Mutational analysis of a minibinder designed against a bacterial Hpt domain

The target was a bacterial Hpt domain-containing protein.

Target sequence: MPRVTIDPDLADLVPGYLGNRRADVDRIGAALAVSDFATVRRLGHSMKGTGGGYGFDEITRLGGGIEDAALVTDADTVRALNSELAHYLAVVEVDYGAASVFPDRPS

Starting minibinder sequence: MKEKIRKTKRSVRISKKSVRILEKFLSKAKAKGDDDSAEDFQSNLEQHIAQLEYYKERLKELKAEYRRANA

The two are predicted to dock like this:
């Protein structure tokens, strides 16, 4: 199972970020259904541009691949990468390092 | 009661940090002219501003309850 170690300072941000990426999987699928490669390119670019800030290098890679495929209207490659993204989001385990500050400590 | 207040204070601090981090991400994306990434950071920023306001209000409620219980 893929594991990602994320800066503990980002722990509060990660669930929302990943939730938005799950929604993007659906939006890419819908855009492909109507051959809206401009939307696919935009969503791929946003993943490419945001993934590194959080530490999700795999999202950065998949986003860039989706953007590149959309630029050349390669629907089959977009579909394959979008499926890989959906799988990654379903199975990724996030670890905040051994020194995660107060993730489960009661106040 | 005091434990709930401490936990909520920590949530306020964490949410403030999240807002500051997203403001930095948003500023960097805007400086690069990356409108698509800026849009995503802006949406997340708005979500975390709402979260911060929720915890601030919750803290006010808990402090009021504590004062009443110890009057």
């Amino acid at each position: 199972m893929p594991r990602v170690t994320i800066d503990p300072d980002l722990a509060d941000l990660v669930p929302g970020y990943l939730g938005n990426r799950r929604a993007d999987v659906d939006r890419i699928g819908a855009a492909l259904a109507v051959s809206d490669f401009a939307t696919v390119r935009r969503l791929g670019h946003s993943m490419k541009g945001t993934g590194g800030g959080y530490g999700f290098d795999e999202i950065t890679r998949l986003g860039g691949g989706i953007e590149d495929a959309a630029l050349v209207t390669d629907a089959d490659t977009v579909r394959a990468l979008n499926s890989e993204l959906a799988h990654y989001l379903a199975v990724v385990e996030v670890d905040y390092g051994a020194a995660s500050v107060f993730p489960d400590r009661p106040s | 009661m005091k434990e709930k207040i401490r936990k909520t204070k920590r949530s306020v601090r964490i949410s403030k940090k999240s807002v500051r981090i997203l403001e930095k991400f948003l500023s960097k994306a805007k400086a690069k002219g990356d409108d698509d990434s800026a849009e995503d950071f802006q949406s997340n920023l708005e979500q975390h501003i709402a979260q911060l306001e929720y915890y601030k209000e919750r803290l006010k409620e808990l402090k009021a309850e504590y004062r009443r219980a110890n009057a």

All structures described here were modelled, and every effect on binding was calculated rather than measured.

The first variant carried F25W in helix 1 of the binder, where the phenylalanine had rested against target residues G53 and Y54. The mutation was predicted to be beneficial, and this variant became the incumbent, the design on which further mutations were made and judged. Tryptophan kept these contacts and also reached the target's L10 and L13, suggesting that its larger ring covered the hydrophobic patch more fully.

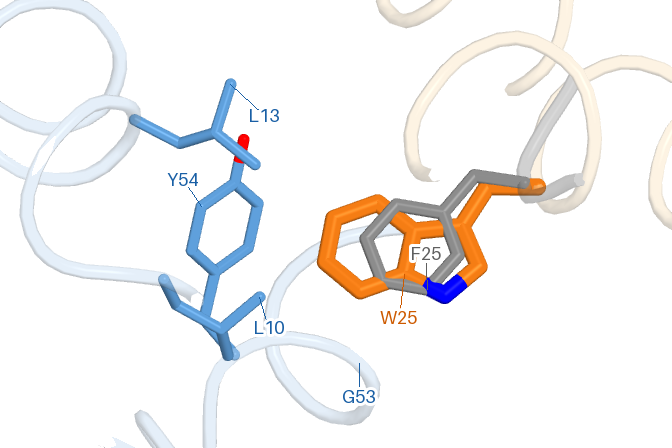
F25W beside target residues L10, L13, G53 and Y54, with the old side chain gray, the new one orange and the target's residues blue. The close-ups each come from a single predicted structure, whose polar contacts are dashed; some don't hold up in repeat predictions, and the text doesn't count them.

S15D altered a helix 1 serine that only grazed the target's D12. It was predicted to be strongly deleterious and was discarded. The new aspartate lay close to D12, and the binder's Q51 lost its hydrogen bond to that residue. Repulsion between the two carboxylates was the likely cause.

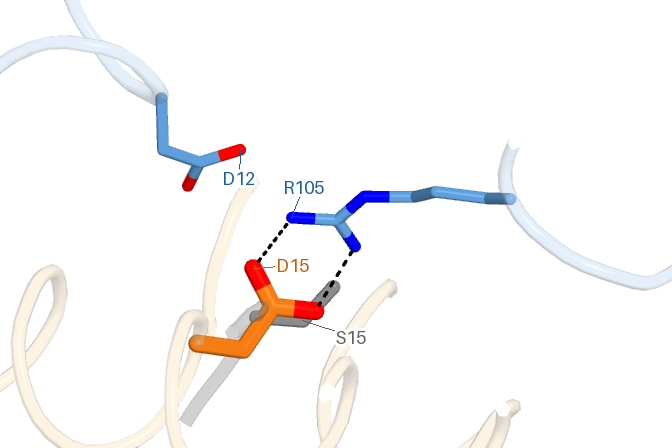
S15D with target residues D12 and R105.

K7Q+W25F changed a helix 1 lysine that had no lasting target contact and reverted the tryptophan lying against the target's L10, L13, G53 and Y54. The prediction was deleterious, so the incumbent stood. Q7 remained free of the target, while F25 lost L13, although the binder's I21 gained packing on target D9. Given the earlier result for F25W alone, the smaller ring was probably responsible.

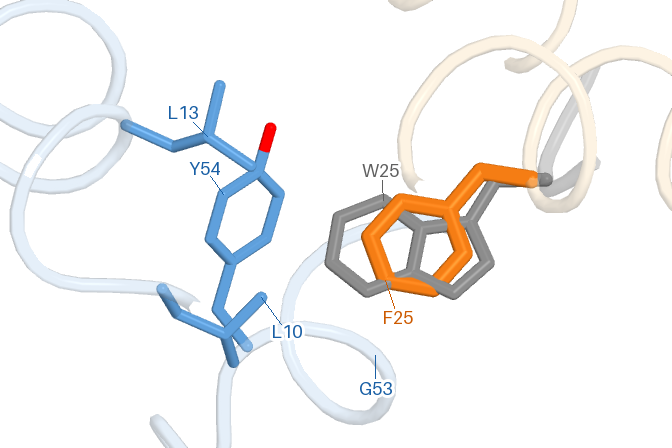
W25F with target residues L10, L13, G53 and Y54.

In S18P+D36E, the helix 1 serine had hydrogen-bonded to the target's D12 and packed against L13, while the helix 2 aspartate had formed a salt bridge with the target's R41 and touched R42 and H45. The pair was predicted to be highly deleterious, and no reliable binding pose emerged. Proline lacks the hydroxyl and tends to distort helices, making it the likelier cause, although the mutations were not separated.

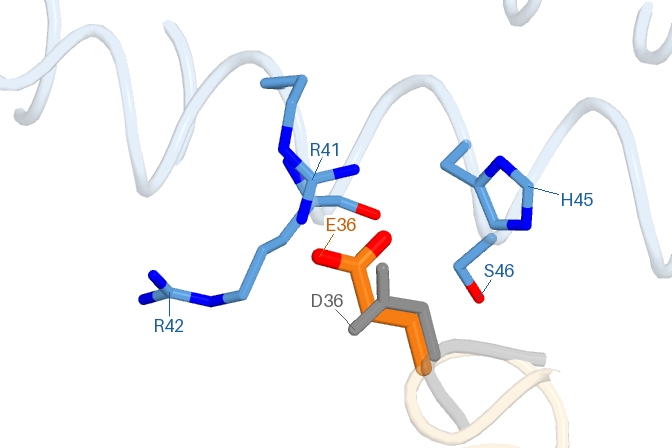
D36E, superposed on the incumbent's pose, with target residues R41, R42, H45 and S46.

K17E+S18D+S37D+D40Y involved both helices. On the target, the binder's K17 had formed a salt bridge with D9, S18 had engaged D12 and L13, S37 had rested on G49, and D40 had paired with R21 and touched T50. A strongly deleterious effect was predicted, and the complex could not be modelled with confidence. Placing acids opposite the target's D9 and D12 while removing the partner of R21 plausibly spoiled the charge complementarity.

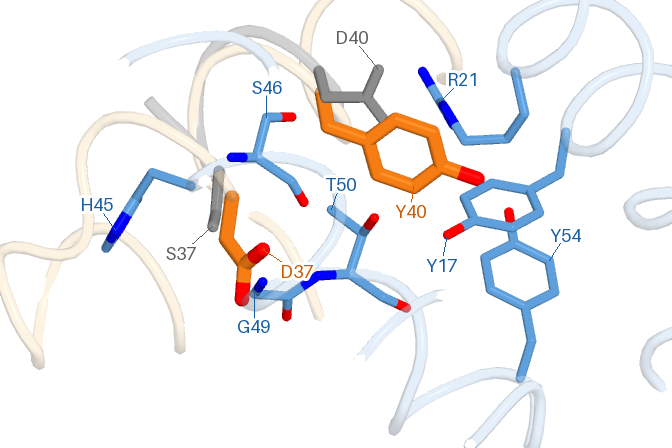
D40Y and S37D, superposed on the incumbent's pose, with target residues including R21, G49 and T50.

K17L+L22T+F41Q+Q47M replaced the binder's salt-bridge partner for target D9, the residues packed against target L13 and T50, and a glutamine that brushed target N20, respectively. This combination was predicted to be severely deleterious and yielded no dependable pose. Loss of the charge pair and of hydrophobic packing may both have contributed, but no single mutation could be blamed.

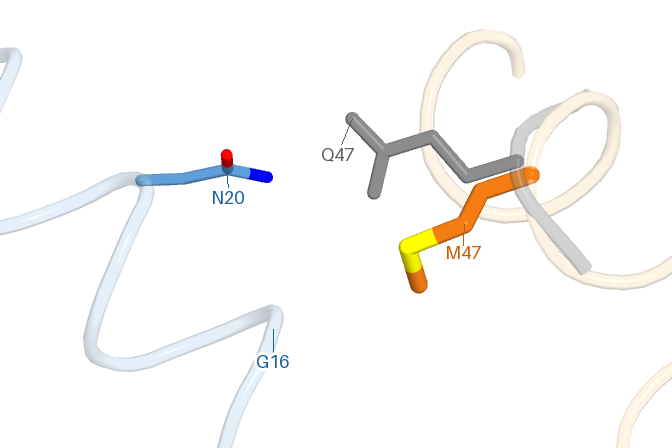
Q47M, superposed on the incumbent's pose, with target residues G16 and N20.

I14K+H48L changed residues on opposite helices that both packed against the target's D12; the histidine also hydrogen-bonded to it and touched L13. The variant was predicted to be strongly deleterious, and its placement on the target was uncertain. Lysine might have been expected to suit an aspartate, but any such gain was perhaps outweighed by losing the isoleucine's packing and the histidine's polar ring.

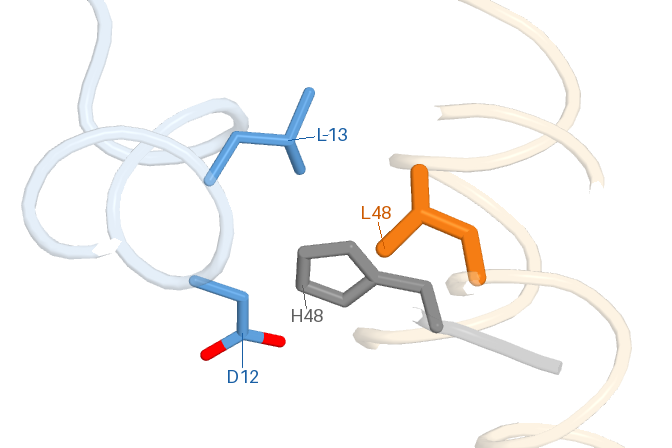
H48L with target residues D12 and L13.

E23Q removed a charge from a helix 1 position with no persistent target contact. It was predicted to be neutral and was not retained. The glutamine likewise stayed clear of the target, which probably explained the indifference.

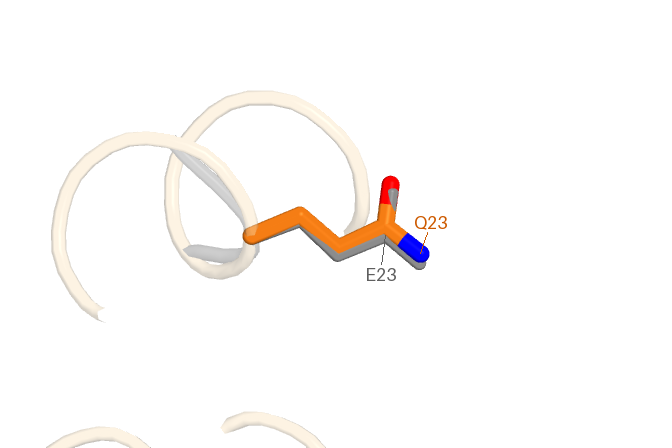
E23Q, with no target residue near enough to be drawn.

D36W+S37V lay at the start of helix 2, where the aspartate had paired with the target's R41 and touched R42 and H45, and the serine had rested on G49. The prediction was beneficial, and the variant became the incumbent. W36 gave up the salt bridge but packed against the target's R42 and H45 and made a backbone hydrogen bond with S46, while V37 kept the G49 contact. Aromatic rings pack well against arginine and histidine, and valine offers a nonpolar surface to glycine, so either mutation could have supplied the gain.

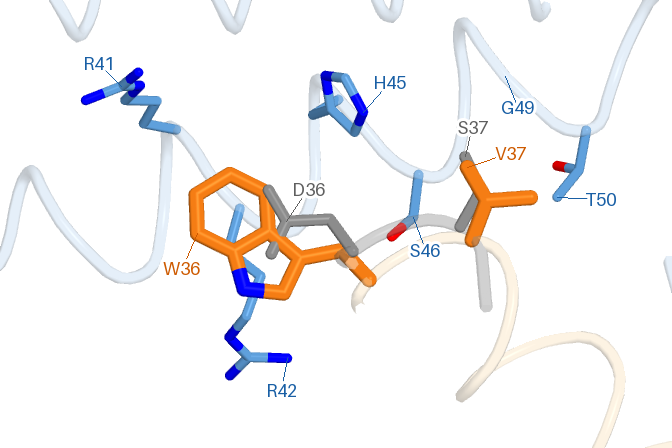
D36W and S37V with target residues R41, R42, H45, S46, G49 and T50.

Q51N shortened a helix 2 side chain that hydrogen-bonded to the target's D12. Its predicted effect was neutral, and the incumbent kept glutamine. Asparagine made no stable contact, implying that this particular hydrogen bond contributed little.

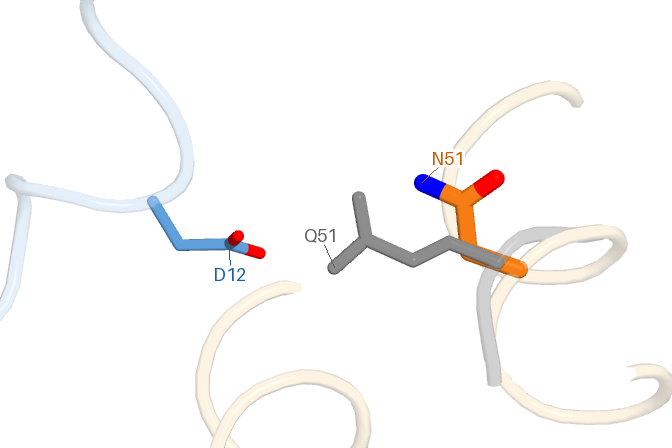
Q51N with target residue D12.

S11N+D40E+F41H+E53A combined mutations at two noncontacting positions, 11 and 53, with changes to the helix 2 aspartate paired with target R21 and its neighbouring phenylalanine, both of which packed against target T50. The set was predicted to be beneficial, and all its mutations passed into the new incumbent. E40 preserved the salt bridge but no longer packed on T50, H41 only skimmed T50, and N11 and A53 made no lasting contact. The longer glutamate may have met the arginine more comfortably, but the contacts did not explain the gain.

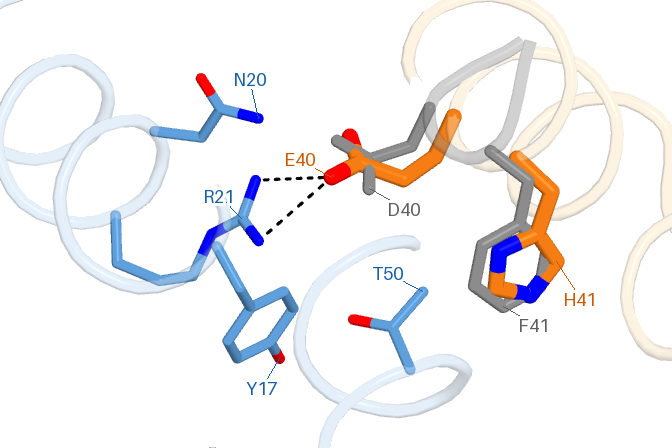
D40E and F41H with target residues Y17, N20, R21 and T50.

S18Y+I21F+D34Q+H41Y altered the serine bound to target D12 and L13, the isoleucine packed against target D9, L10 and L13, the loop aspartate hydrogen-bonded to target H45, and the histidine near target T50. Together they were predicted to be highly deleterious, with no credible pose. Aromatic rings at binder positions 18 and 21 may have crowded the surface around L13, although neither was tested alone.

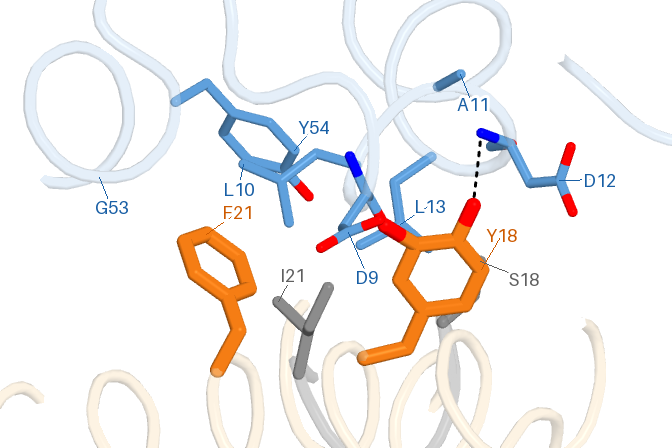
S18Y and I21F with target residues including D9, L10, D12 and L13.

R13H replaced a helix 1 arginine that did not consistently touch the target. The prediction was neutral, leaving the incumbent unchanged. Histidine formed no lasting contact either, so the position appeared to play little part in recognition.

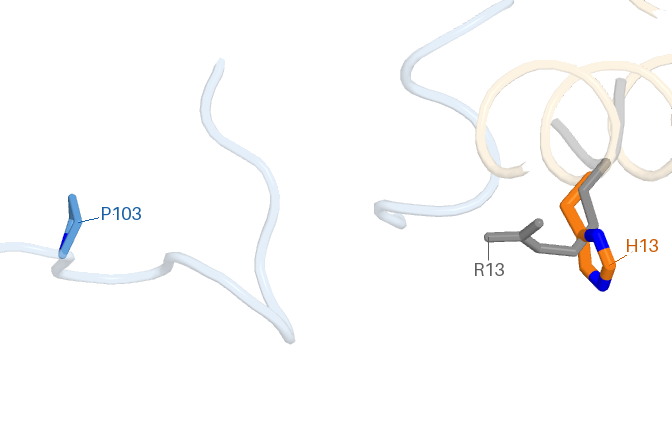
R13H with target residue P103.

R10M+A31G+Q47H+E61S was spread over both helices, at positions that had no stable target contact in the incumbent. The combination was predicted to be neutral and was set aside. None of the new residues engaged the target, consistent with tolerant sites outside the main interface.

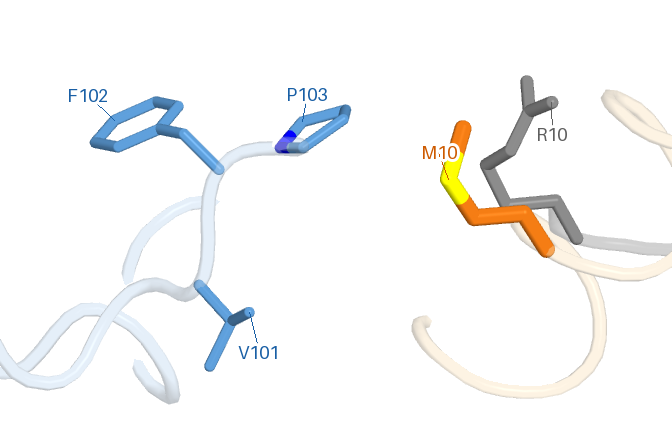
R10M with target residues V101, F102 and P103.

R10A+K60R changed a noncontacting basic residue in each helix. Again the predicted effect was neutral, and neither mutation was kept. Both replacements stayed off the target. The binder's R10 had touched target F102 in the starting design, but its side chain now seemed dispensable.

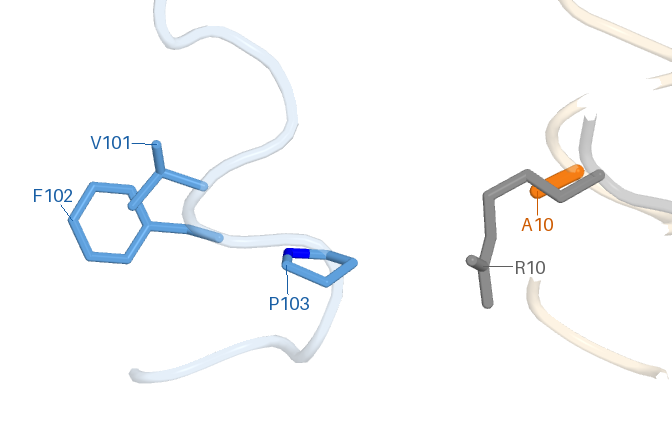
R10A with target residues V101, F102 and P103.

S18T added a methyl group to the helix 1 serine that hydrogen-bonded to the target's D12 and packed against L13. It was predicted to be deleterious, and serine was retained. Threonine preserved both interactions, but the binder's I21 lost its packing on L13. The site appeared tight enough that even a small branch disturbed neighbouring contacts.

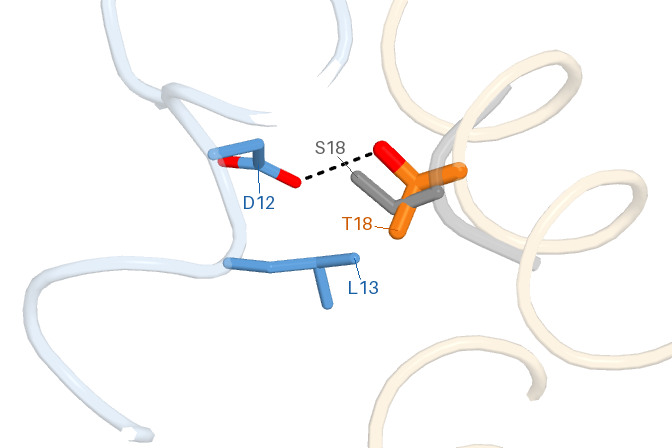
S18T with target residues D12 and L13.

R10F+I21W+D34L+Q51N altered the noncontacting arginine, the isoleucine on target D9, L10 and L13, and the binder's hydrogen-bond partners for target H45 and D12. The outcome was predicted to be strongly deleterious, and no trustworthy pose was obtained. Because Q51N alone had been neutral and position 10 had tolerated other residues, suspicion fell on excess bulk at position 21 or the loss of polarity at position 34.

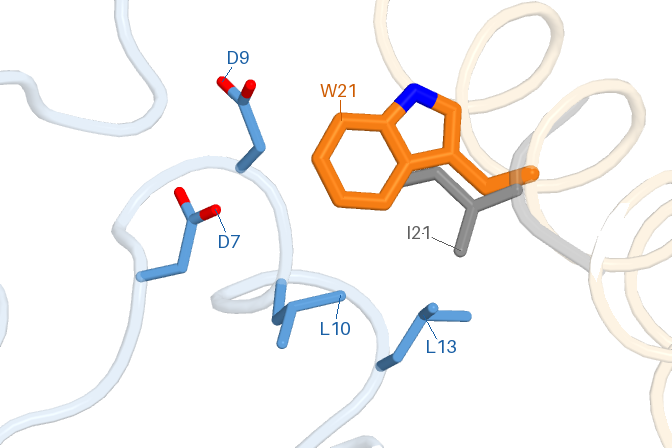
I21W, superposed on the incumbent's pose, with target residues D7, D9, L10 and L13.

R10Y+I14L+S18K+D34E changed the same arginine, the isoleucine against target D12, the serine bound to target D12 and L13, and the loop aspartate bound to target H45. A large deleterious effect was predicted, and the variant was dropped. Y10 grazed D12, L14 still packed against it, and E34 kept the hydrogen bond to H45. K18 lay against D12 and L13 but made no hydrogen bond or salt bridge, while the binder's I21 lost target D9 and its Q51 lost D12. Crowding at position 18 would agree with the S18T result, although the lysine was not tested alone.

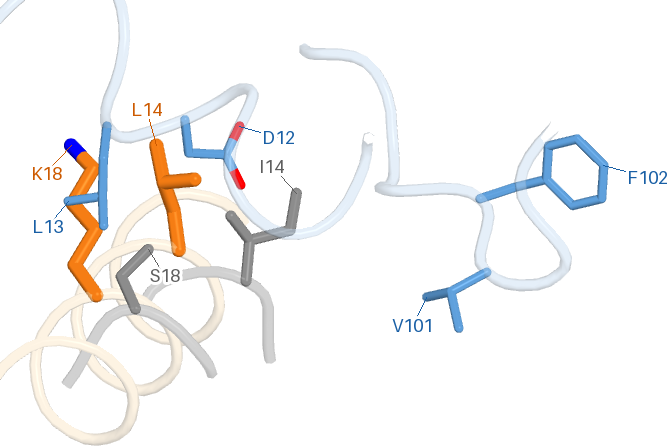
S18K and I14L with target residues D12, L13, V101 and F102.

R10Q placed an uncharged polar residue at the noncontacting arginine of helix 1. It was predicted to be neutral, and the incumbent stayed. Glutamine made no persistent contact, as with methionine and alanine there.

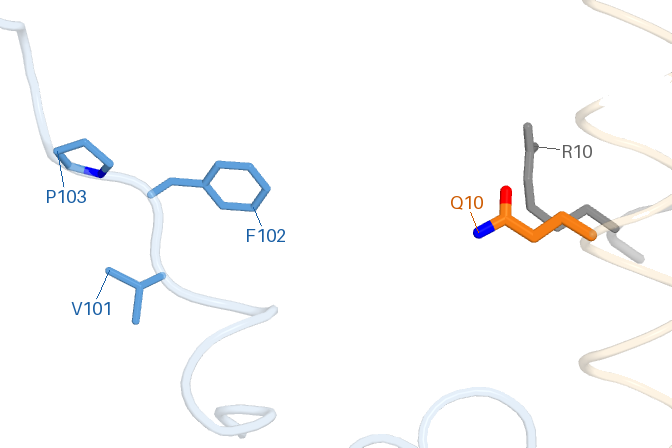
R10Q with target residues V101, F102 and P103.

The best design overall therefore carried S11N+F25W+D36W+S37V+D40E+F41H+E53A. Its interface was modelled with confidence, and it was predicted to bind far better than the starting design.

Final minibinder sequence: MKEKIRKTKRNVRISKKSVRILEKWLSKAKAKGDDWVAEEHQSNLEQHIAQLAYYKERLKELKAEYRRANA

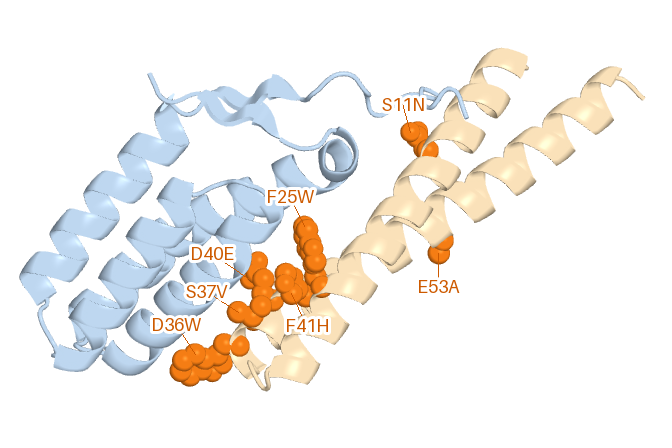
The final complex, with the target pale blue, the binder pale orange and the side chains that differ from the start as orange spheres.

Taken together, the predictions favored hydrophobic coverage of the target's L10, L13, G53 and Y54. Tryptophan served better than phenylalanine at binder position 25, supported by the aliphatic I21 and L22, whereas aromatic residues at position 21 appeared only in strongly deleterious combinations. Around the target's acidic D9 and D12, the favored arrangement was a basic K17, packing from I14 and a small hydrogen-bonding serine at position 18, where even threonine was costly. The binder's H48 and N44 completed this region, packing against target L13 and hydrogen-bonding to target N20, respectively.

Elsewhere, the predictions favored an aromatic W36 against the target's R42 and H45 together with a compact, nonpolar V37 over G49. The best design also kept a hydrogen-bonding D34 at target H45 and an acidic E40 opposite target R21, although the individual contributions of these residues were not resolved. Binder positions 10, 13 and 23 tolerated substitution, and the hydrogen bond from Q51 was expendable. The changes to avoid, on these predictions, were an acid next to the target's D12, added bulk or proline at binder position 18, and combinations that stripped several established contacts at once.